# Reading a Binder One Mutation at a Time

Our target is the UspA domain-containing protein from Desulfocurvibacter africanus.

Target sequence: MDVKTILWPTDLSENSLKALDHVRDLASKHGAQVILLYVGIDLKNYFPAYGNYPNPELYERFEEWEQQQARTRLDELCTSRLGGCPKLVTRIASGDAVEEILKVIKECKVDLVVMTSHGHGHGNRQQEILHPGHTAERVSRLSPVPVQLINPYET

Starting binder sequence: DRARRVETFDLDPSQMGARRFFLLLRALLKRFRALPGRVVSVSVSREEVVVAFRNRRGDTLVFRLDTRGASDDTFRRIRRVVEEVVR

This is the structural model for those sequences.
């Protein structure tokens, strides 16, 4: 199978970044493009539709701020840690992470998704090792292409 | 002087329900820890949760959550979430 486009969705957390070396190695091996995807918060999704608390200026200010900070961090990763990749593309979206990941898979004709699994709660380390987090589980189940999950606790 | 821009986001948990409130709070705090810049203050009280984040240019974003309407159980959970994420 010829892997031409790898999608790496990341929330820029320490656990998420543990997939970086794997993504770089795969991209180099296949001469593949890497799409580095960050999905930010869409504040509109957290207010009930029947509520009277929409403020377009609030949403725009928060989204602008988050995208600016994410762009800065993604650029740092591209220049410092992913310099060996044949081609790097960064993509910033806002909304539901699973929905945005699936959208990019289709739009960019992604061949392979690489992401880390993670969990919540400090007392559930054993469960986190055996079960992927909510986003990783849903993407693995719904993705039309292969998904490689990296265990951030064993790297 | 936009380098001193302070943006305040006032959110009231009674407007979104507890589940959505905790999801948003977790998402914001995780973003603050991952994005370039630093959290310069976090305060948790029965009146509000305030998180101030400062980017590298000196712009400050202040996120204020109104907790005055929160039940005791809701407030205890808010404090737990903040403690878990800020560490």
């Amino acid at each position: 199978m010829d892997v031409k486009t790898i999608l790496w969705p990341t929330d820029l957390s320490e656990n998420s970044l543990k997939a970086l070396d794997h993504v770089r190695d795969l991209a180099s091996k296949h001469g593949a493009q890497v799409i580095l995807l960050y999905v930010g918060i869409d504040l509109k999704n957290y207010f009930p539709a029947y509520g009277n608390y929409p403020n377009p200026e609030l949403y725009e200010r928060f989204e602008e701020w988050e995208q600016q900070q994410a762009r800065t961090r993604l650029d740092e990763l591209c220049t410092s840690r992913l310099g060996g990749c044949p081609k790097l593309v960064t993509r910033i979206a806002s909304g539901d992470a699973v929905e945005e990941i699936l959208k990019v898979i289709k739009e960019c004709k992604v061949d392979l998704v690489v992401m880390t699994s993670h969990g919540h709660g400090h007392g559930n380390r054993q469960q986190e090792i055996l079960h992927p987090g909510h986003t990783a589980e849903r993407v693995s189940r719904l993705s039309p292409v292969p998904v490689q999950l990296i265990n951030p606790y064993e790297t | 002087d936009r380098a001193r821009r302070v943006e305040t986001f006032d959110l009231d948990p009674s407007q979104m329900g507890a589940r959505r409130f905790f999801l948003l709070l977790r998402a914001l705090l995780k973003r603050f820890r991952a994005l370039p810049g630093r959290v310069v203050s976090v305060s948790v009280s029965r009146e509000e949760v305030v998180v101030a984040f400062r980017n590298r240019r000196g712009d400050t974003l202040v996120f204020r959550l109104d907790t005055r309407g929160a039940s005791d159980d809701t407030f205890r959970r808010i404090r737990r979430v903040v403690e878990e994420v800020v560490r």

Nobody has measured binding here: the structures and the effects of every mutation are computed by a structure prediction model.

## 1. Arg31Lys

We begin in the middle of the binder's helix 1, with Arg31Lys. The mutation is likely, relative to the template, neutral for binding the target. By "template" I mean the best design so far, here the starting design, and it stays as it is.

In the template, Arg31 hydrogen-bonds to the target's Tyr38 and to the backbone of Val39, rests against Ile41 and forms a salt bridge with Glu66. Lys31 keeps all of these. Both side chains are long and positively charged, which probably explains why the swap costs so little.

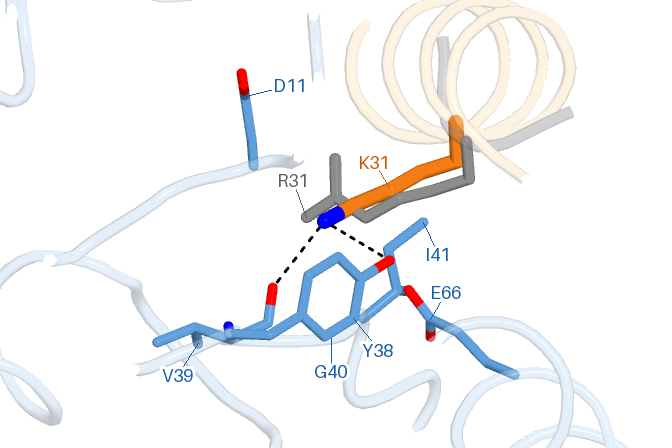
Close-up of Arg31Lys, with the old side chain in gray, the new one in orange and target residues including Tyr38, Val39, Ile41 and Glu66 in blue. Here and below, any dashes link polar atoms that lie close in one sampled model; the text follows the consensus of the predictions, so the two can differ.

## 2. Met16Pro

Next comes Met16Pro, in the loop just before helix 1. After this mutation, the binder is predicted to hold on to the target more loosely than the template does, so the template is unchanged.

Met16 lies against the target's Phe47, a greasy side chain on an aromatic ring. The model finds no settled position for Pro16, and that contact goes. Proline is shorter and more rigid than methionine, so it may simply be unable to replace it.

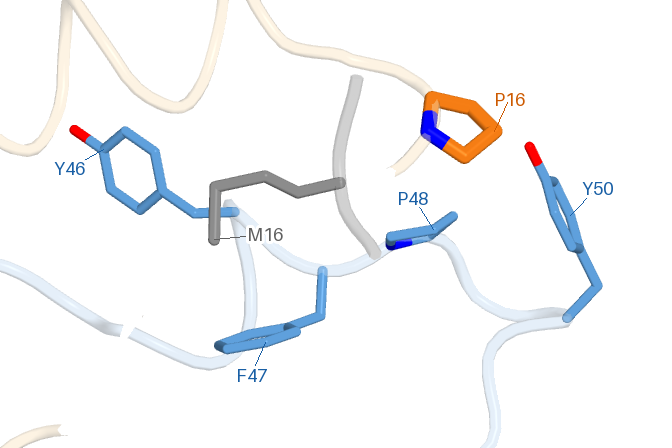
Close-up of Met16Pro, the variant laid onto the earlier design's pose, with the target's Tyr46, Phe47, Pro48 and Tyr50.

## 3. Phe9Ile

Now to strand 1 of the binder, and Phe9Ile. The likely effect is that binding gets neither stronger nor weaker, and we keep the same template.

Phe9 touches Leu58, Arg61 and Phe62 of the target. Ile9 gives up Arg61 but still meets Leu58 and Phe62. Isoleucine is smaller and has no ring, yet it is still hydrophobic, and that seems to be enough in this template.

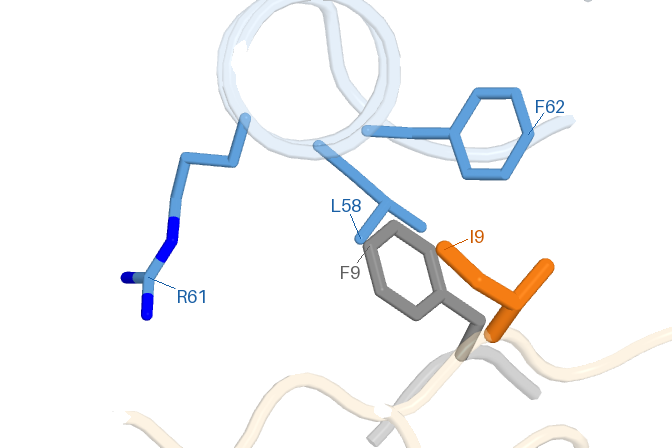
Close-up of Phe9Ile, with the target's Leu58, Arg61 and Phe62.

## 4. Pro36Met

We move to the far end of helix 1 for Pro36Met. Here the model expects binding to rise, and by a large margin. Met36 is carried forward into the new template.

Pro36 sits against the target's Gln69, Thr72 and Arg73. Met36 keeps Gln69, drops the other two and reaches Trp65 instead. A long, flexible, hydrophobic side chain suits a broad aromatic one, which may account for part of the gain. Nearby, Glu7 of the binder also picks up contact with Trp65.

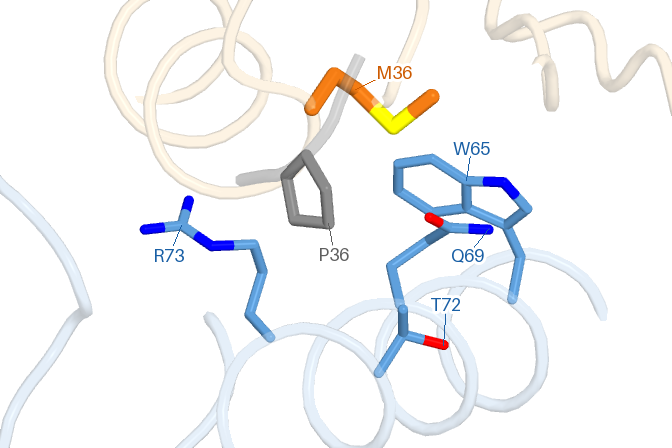
Close-up of Pro36Met, with the target's Trp65, Gln69, Thr72 and Arg73.

## 5. Met36Lys

We stay at the same position and try Met36Lys. Applied to the new template, the mutation is predicted to disfavor binding, so Met36 remains.

Met36 touches Trp65 and Gln69. Lys36 loses both and lies against Arg73 of the target, another positive charge. Like charges repel, so the likely problem is twofold: a hydrophobic contact is gone, and an unfavorable neighbor takes its place. The binder's Leu35 also lets go of Trp65.

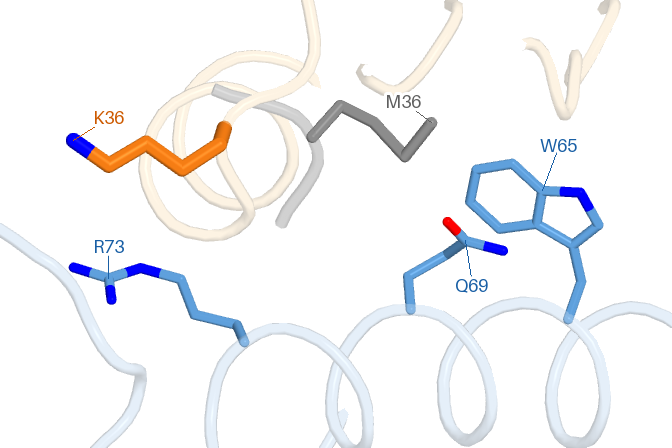
Close-up of Met36Lys, with the target's Trp65, Gln69 and Arg73.

## 6. Leu23Arg

Back toward the start of helix 1, we take Leu23Arg. In this binder, the mutation is not expected to alter binding, and the template stands.

Leu23 contacts only Gln126 of the target at this stage. Arg23 leaves it and makes marginal contact with Asn45 and Tyr46. A large change in polarity passes almost unnoticed, presumably because the leucine has little to lose here.

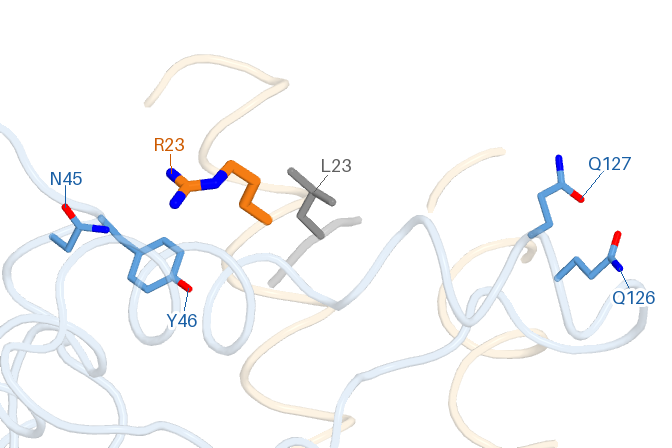
Close-up of Leu23Arg, with the target's Asn45, Tyr46, Gln126 and Gln127.

## 7. Leu35Met and Met36Asn

This step makes two mutations together at the end of helix 1: Leu35Met and Met36Asn. The pair is likely, relative to the template, detrimental to binding the target. Neither is kept.

Leu35 touches Tyr38, Trp65, Gln69 and Ala70; Met35 retains only Gln69 and Ala70. Met36 loses Trp65 and Gln69, and Asn36 just grazes Arg73 and Glu76. Both positions therefore let go of Trp65, and asparagine is short and polar where methionine was long and greasy. The step cannot tell us which mutation does more of the damage.

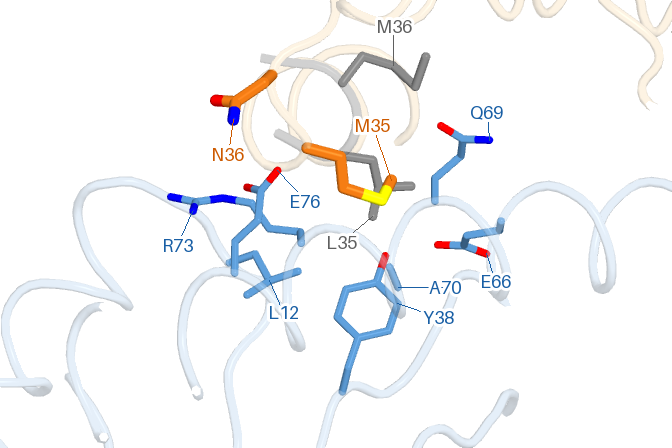
Close-up of Leu35Met and Met36Asn, with target residues including Tyr38, Glu66, Gln69, Ala70, Arg73 and Glu76.

## 8. Ala34Ile

One turn of attention back along the helix brings us to Ala34Ile. After this mutation, the binder is predicted to hold on to the target more tightly than the template does. Ile34 joins the template.

Ala34 meets only Leu12 of the target. Ile34 covers Leu12 and Ser13, and the binder's backbone at this position now hydrogen-bonds to Arg73. The larger hydrophobic side chain probably fills space that alanine leaves open. Phe9, across on strand 1, also gains Arg61 and Trp65.

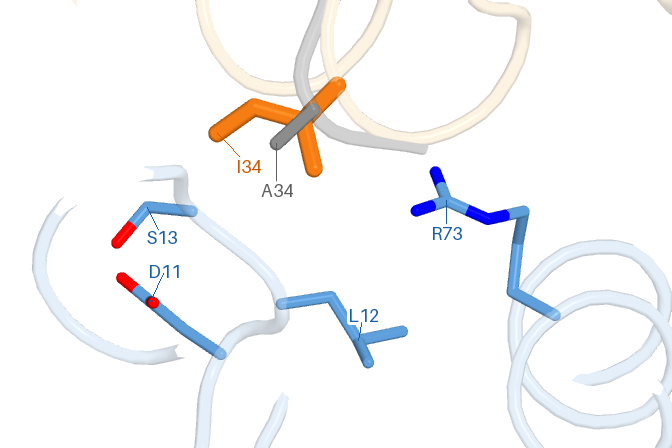
Close-up of Ala34Ile, with the target's Asp11, Leu12, Ser13 and Arg73.

## 9. Phe9Leu

We return to strand 1 with Phe9Leu. The likely effect is that binding gets weaker, and Phe9 stays.

In the current template, Phe9 touches Leu58, Arg61, Phe62 and Trp65. Leu9 keeps only Leu58. Compare Phe9Ile, which was neutral in the starting design: there Phe9 had fewer contacts, and isoleucine held on to most of them. Here the smaller side chain gives up more, which may be why the cost shows.

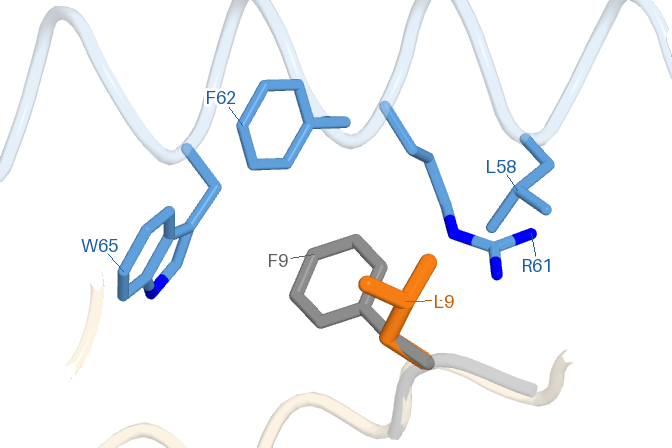
Close-up of Phe9Leu, with the target's Leu58, Arg61, Phe62 and Trp65.

## 10. Ala27Ile and Lys30Arg

Two mutations go into the middle of helix 1: Ala27Ile and Lys30Arg. For the pair, the model expects binding to rise. Both are carried forward.

Ala27 has only marginal contact with Ile41 and Tyr46, whereas Ile27 lies firmly against Ile41 and Leu130. Lys30 has no steady partner on the target; Arg30 forms a salt bridge with Asp11. Extra hydrophobic contact and a new pairing of opposite charges are both plausible reasons, but this step alone cannot divide the credit.

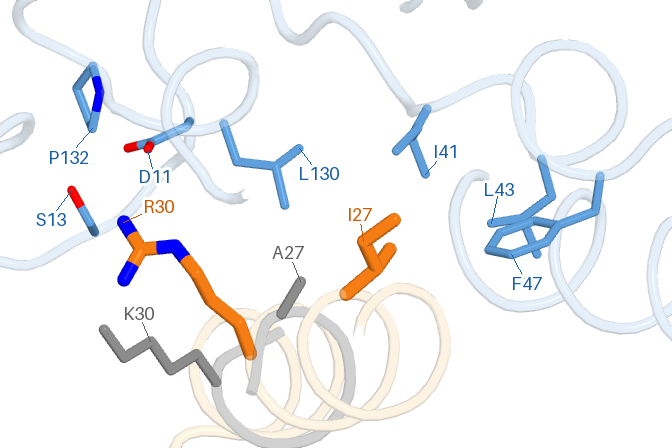
Close-up of Ala27Ile and Lys30Arg, with target residues including Asp11, Ile41, Phe47 and Leu130.

## 11. Leu65Ile

On strand 4 we try Leu65Ile. Applied to the template, it is predicted to be binding-neutral, and Leu65 is retained.

Neither side chain has a steady contact with the target, and the two are alike in size and greasiness. Some contacts shift elsewhere: Arg5 gains a salt bridge with Glu64, while Leu35 loses Trp65. The prediction shows no net benefit.

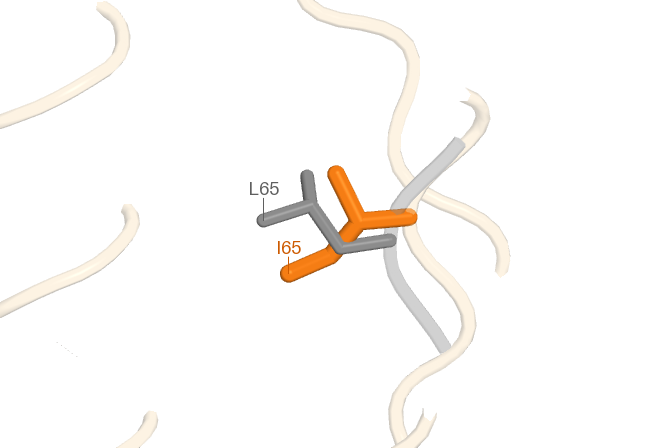
Close-up of Leu65Ile, with no target residue close enough to be drawn.

## 12. Arg5Lys

Near the start of strand 1, we test Arg5Lys. In this binder, the mutation is not expected to alter binding. The template is unchanged.

Arg5 brushes Gln68 of the target, and Lys5 does the same. The positive charge is preserved and the contact is slight either way, so a neutral result is easy to accept.

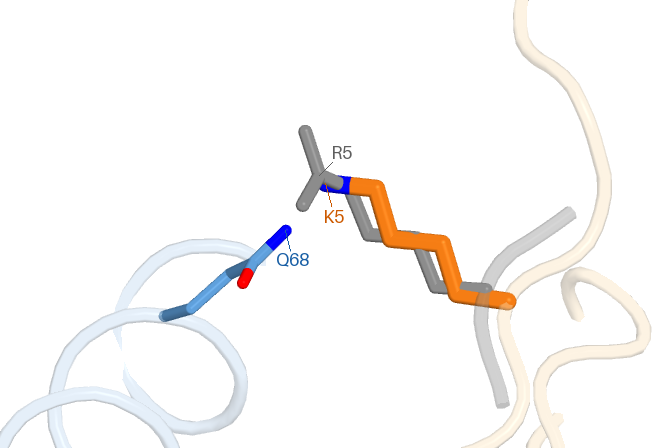
Close-up of Arg5Lys, with the target's Gln68.

## 13. Ile27Glu

Position 27 comes up again, this time as Ile27Glu. It is likely, relative to the template, strongly detrimental to binding the target. Ile27 remains.

Ile27 rests on Ile41 and Leu130. Glu27 still touches Ile41 but loses Leu130. The likely cost is placing a negative charge among hydrophobic side chains. Leu23 and Leu24 also lose their contacts with Phe47.

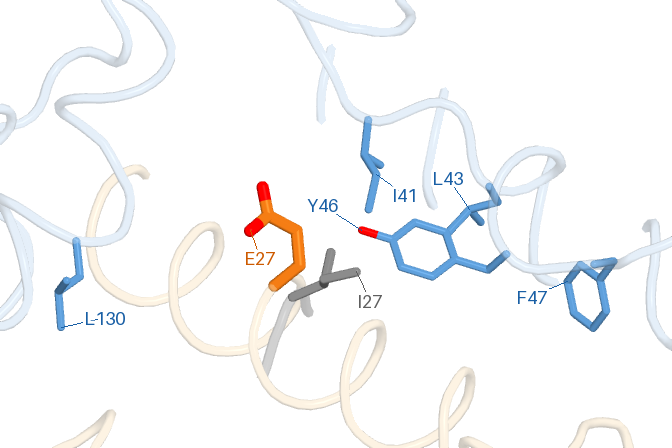
Close-up of Ile27Glu, with the target's Ile41, Leu43, Tyr46, Phe47 and Leu130.

## 14. Ile27Ala

At the same position, we now have Ile27Ala. After this mutation, the binder is predicted to hold on to the target more loosely than the template does, so isoleucine stays.

Ala27 loses Ile41 and Leu130 and meets Tyr46 instead. It is hydrophobic but small, and probably cannot reach what isoleucine reaches. Since Arg30 is still present, this step also shows that Ile27 contributes to the gain seen when the two arrived together. Arg30's own share remains unknown.

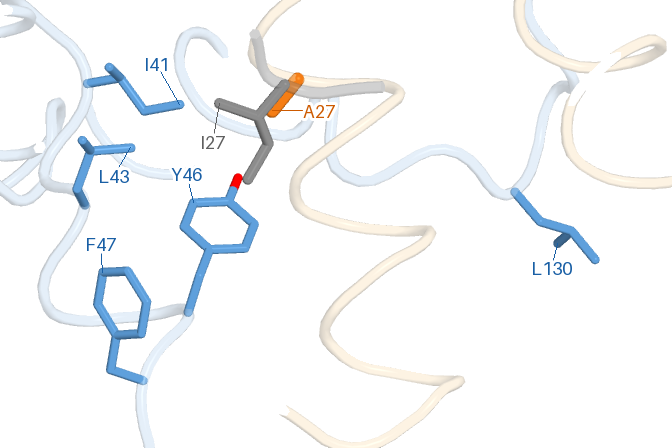
Close-up of Ile27Ala, with the target's Ile41, Leu43, Tyr46, Phe47 and Leu130.

## 15. Ile27Val and Arg31Ile

Here are two mutations on helix 1: Ile27Val and Arg31Ile. Their likely joint effect is that binding gets neither stronger nor weaker, and neither is adopted.

Val27 keeps Leu130 and exchanges Ile41 for Phe47. Ile31 loses the hydrogen bond to Tyr38 and the salt bridge with Glu66, but adds Trp65 and Leu130 to its contacts with Ile41 and Phe62. Hydrophobic contact may be making up for the lost polar pairing. With both changed at once, a gain at one position could also hide a loss at the other.

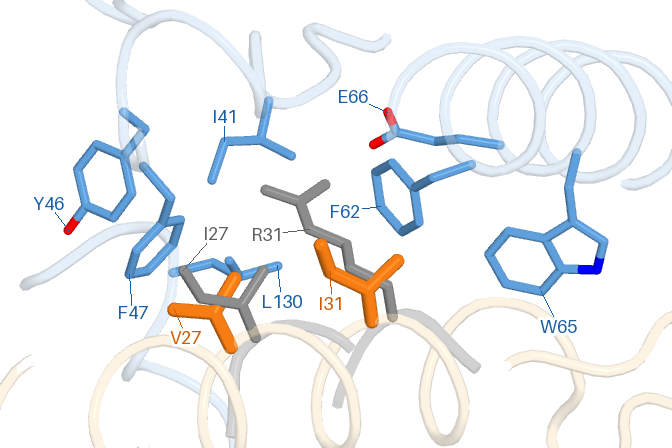
Close-up of Ile27Val and Arg31Ile, with target residues including Ile41, Phe47, Phe62, Trp65, Glu66 and Leu130.

## 16. Asp10Ser and Arg26Glu

This pair is Asp10Ser, at the end of strand 1, and Arg26Glu, on helix 1. For the two together, the model expects binding to hold. The template keeps Asp10 and Arg26.

Asp10 only grazes Tyr53, and Ser10 has no steady contact. Arg26 has none either, while Glu26 comes to rest against Leu130. Both positions seem to lie at the margin of the interface, though opposing effects could also cancel.

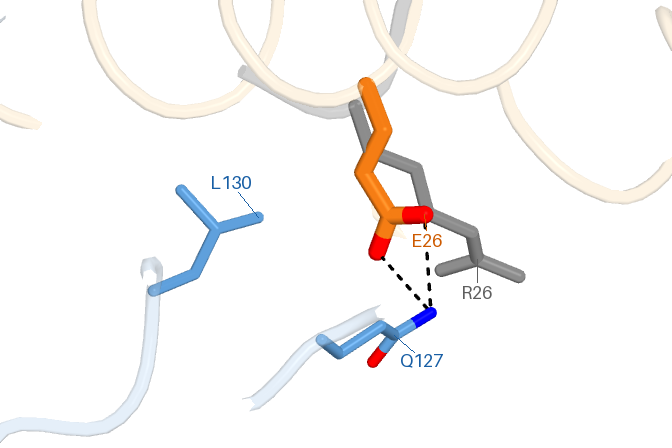
Close-up of Arg26Glu, with the target's Gln127 and Leu130.

## 17. Leu35Glu

Near the end of helix 1, we make Leu35Glu. Applied to the template, it is predicted to disfavor binding, and strongly. Leu35 stays.

Leu35 touches Tyr38, Trp65, Glu66 and Gln69. Glu35 gains a hydrogen bond to Tyr38 and a salt bridge with Arg73, yet these do not rescue it. The probable cost is a negative charge set in a largely hydrophobic contact and close to Glu66, which is negative too.

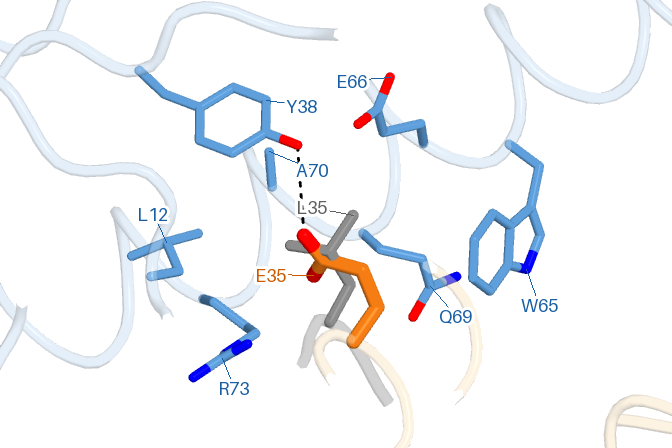
Close-up of Leu35Glu, with target residues including Tyr38, Trp65, Glu66, Gln69 and Arg73.

## 18. Arg20Ala and Arg57Asn

The last step pairs Arg20Ala, early in helix 1, with Arg57Asn, in a loop. In this binder, the two together are not expected to alter binding, and the template is left alone.

Ala20 still touches Phe47, as Arg20 does. Arg57 hydrogen-bonds to Thr72, whereas Asn57 barely reaches Thr72 and Glu76. Losing that polar contact seems affordable, at least in this combination.

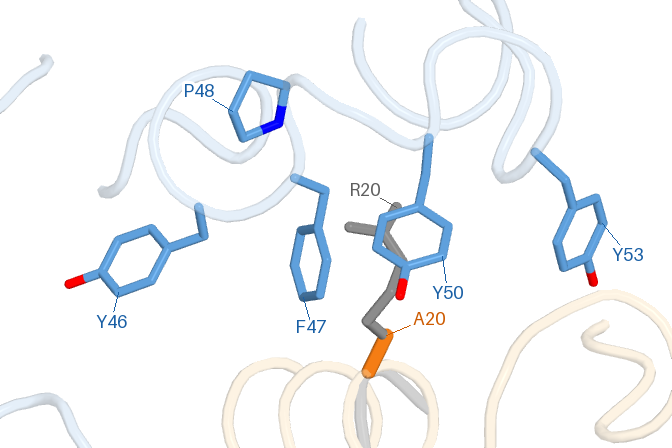
Close-up of Arg20Ala, with target residues including Tyr46, Phe47, Pro48, Tyr50 and Tyr53.

The best design is therefore the template from step 10, which carries Ala27Ile, Lys30Arg, Ala34Ile and Pro36Met. Its binding is predicted to be far better than that of the starting design.

Final binder sequence: DRARRVETFDLDPSQMGARRFFLLLRILLRRFRILMGRVVSVSVSREEVVVAFRNRRGDTLVFRLDTRGASDDTFRRIRRVVEEVVR

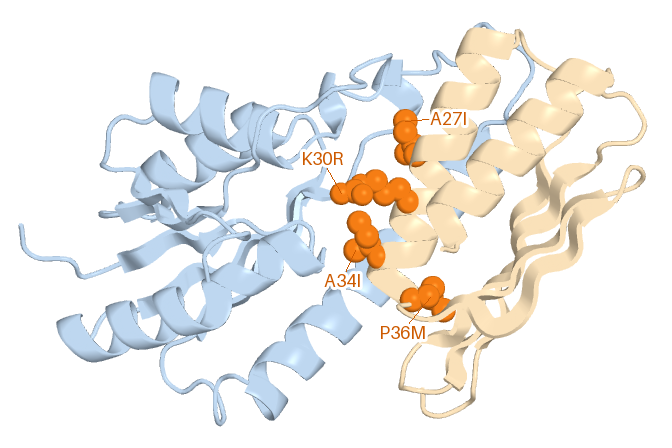
The whole final complex, with the target in pale blue, the binder in pale orange and the side chains that differ from the start as orange spheres.

## What this target wants from a binder

The predictions favor a helix with a hydrophobic face. At position 36, a long, greasy methionine beside the target's Trp65 and Gln69 is preferred to proline or lysine. Position 35 calls for leucine; glutamate is heavily penalized there. Methionine at 35 and asparagine at 36 fare poorly together, with the blame undivided.

Position 27 favors isoleucine against Ile41 and Leu130. Alanine looks too small and glutamate much worse, while valine has been seen only alongside Arg31Ile. Position 34 gains from isoleucine over alanine, in a single test. On strand 1, Phe9 is worth keeping in the improved design, although isoleucine was tolerated in the original. In the loop, Met16 is preferred to proline.

Charge is best placed at the edges. Arg30 can pair with Asp11, though its separate value is untested. At position 31, lysine replaces arginine without predicted cost, so a positive charge suits Glu66; isoleucine was also tolerated there, but only together with Val27. Positions 5, 23 and 65 accept the single changes tried, and 10, 26, 20 and 57 accept theirs in pairs.

Above all, the predictions advise against putting a negative charge into the hydrophobic contacts at 27 and 35, or a positive one beside Arg73 at 36.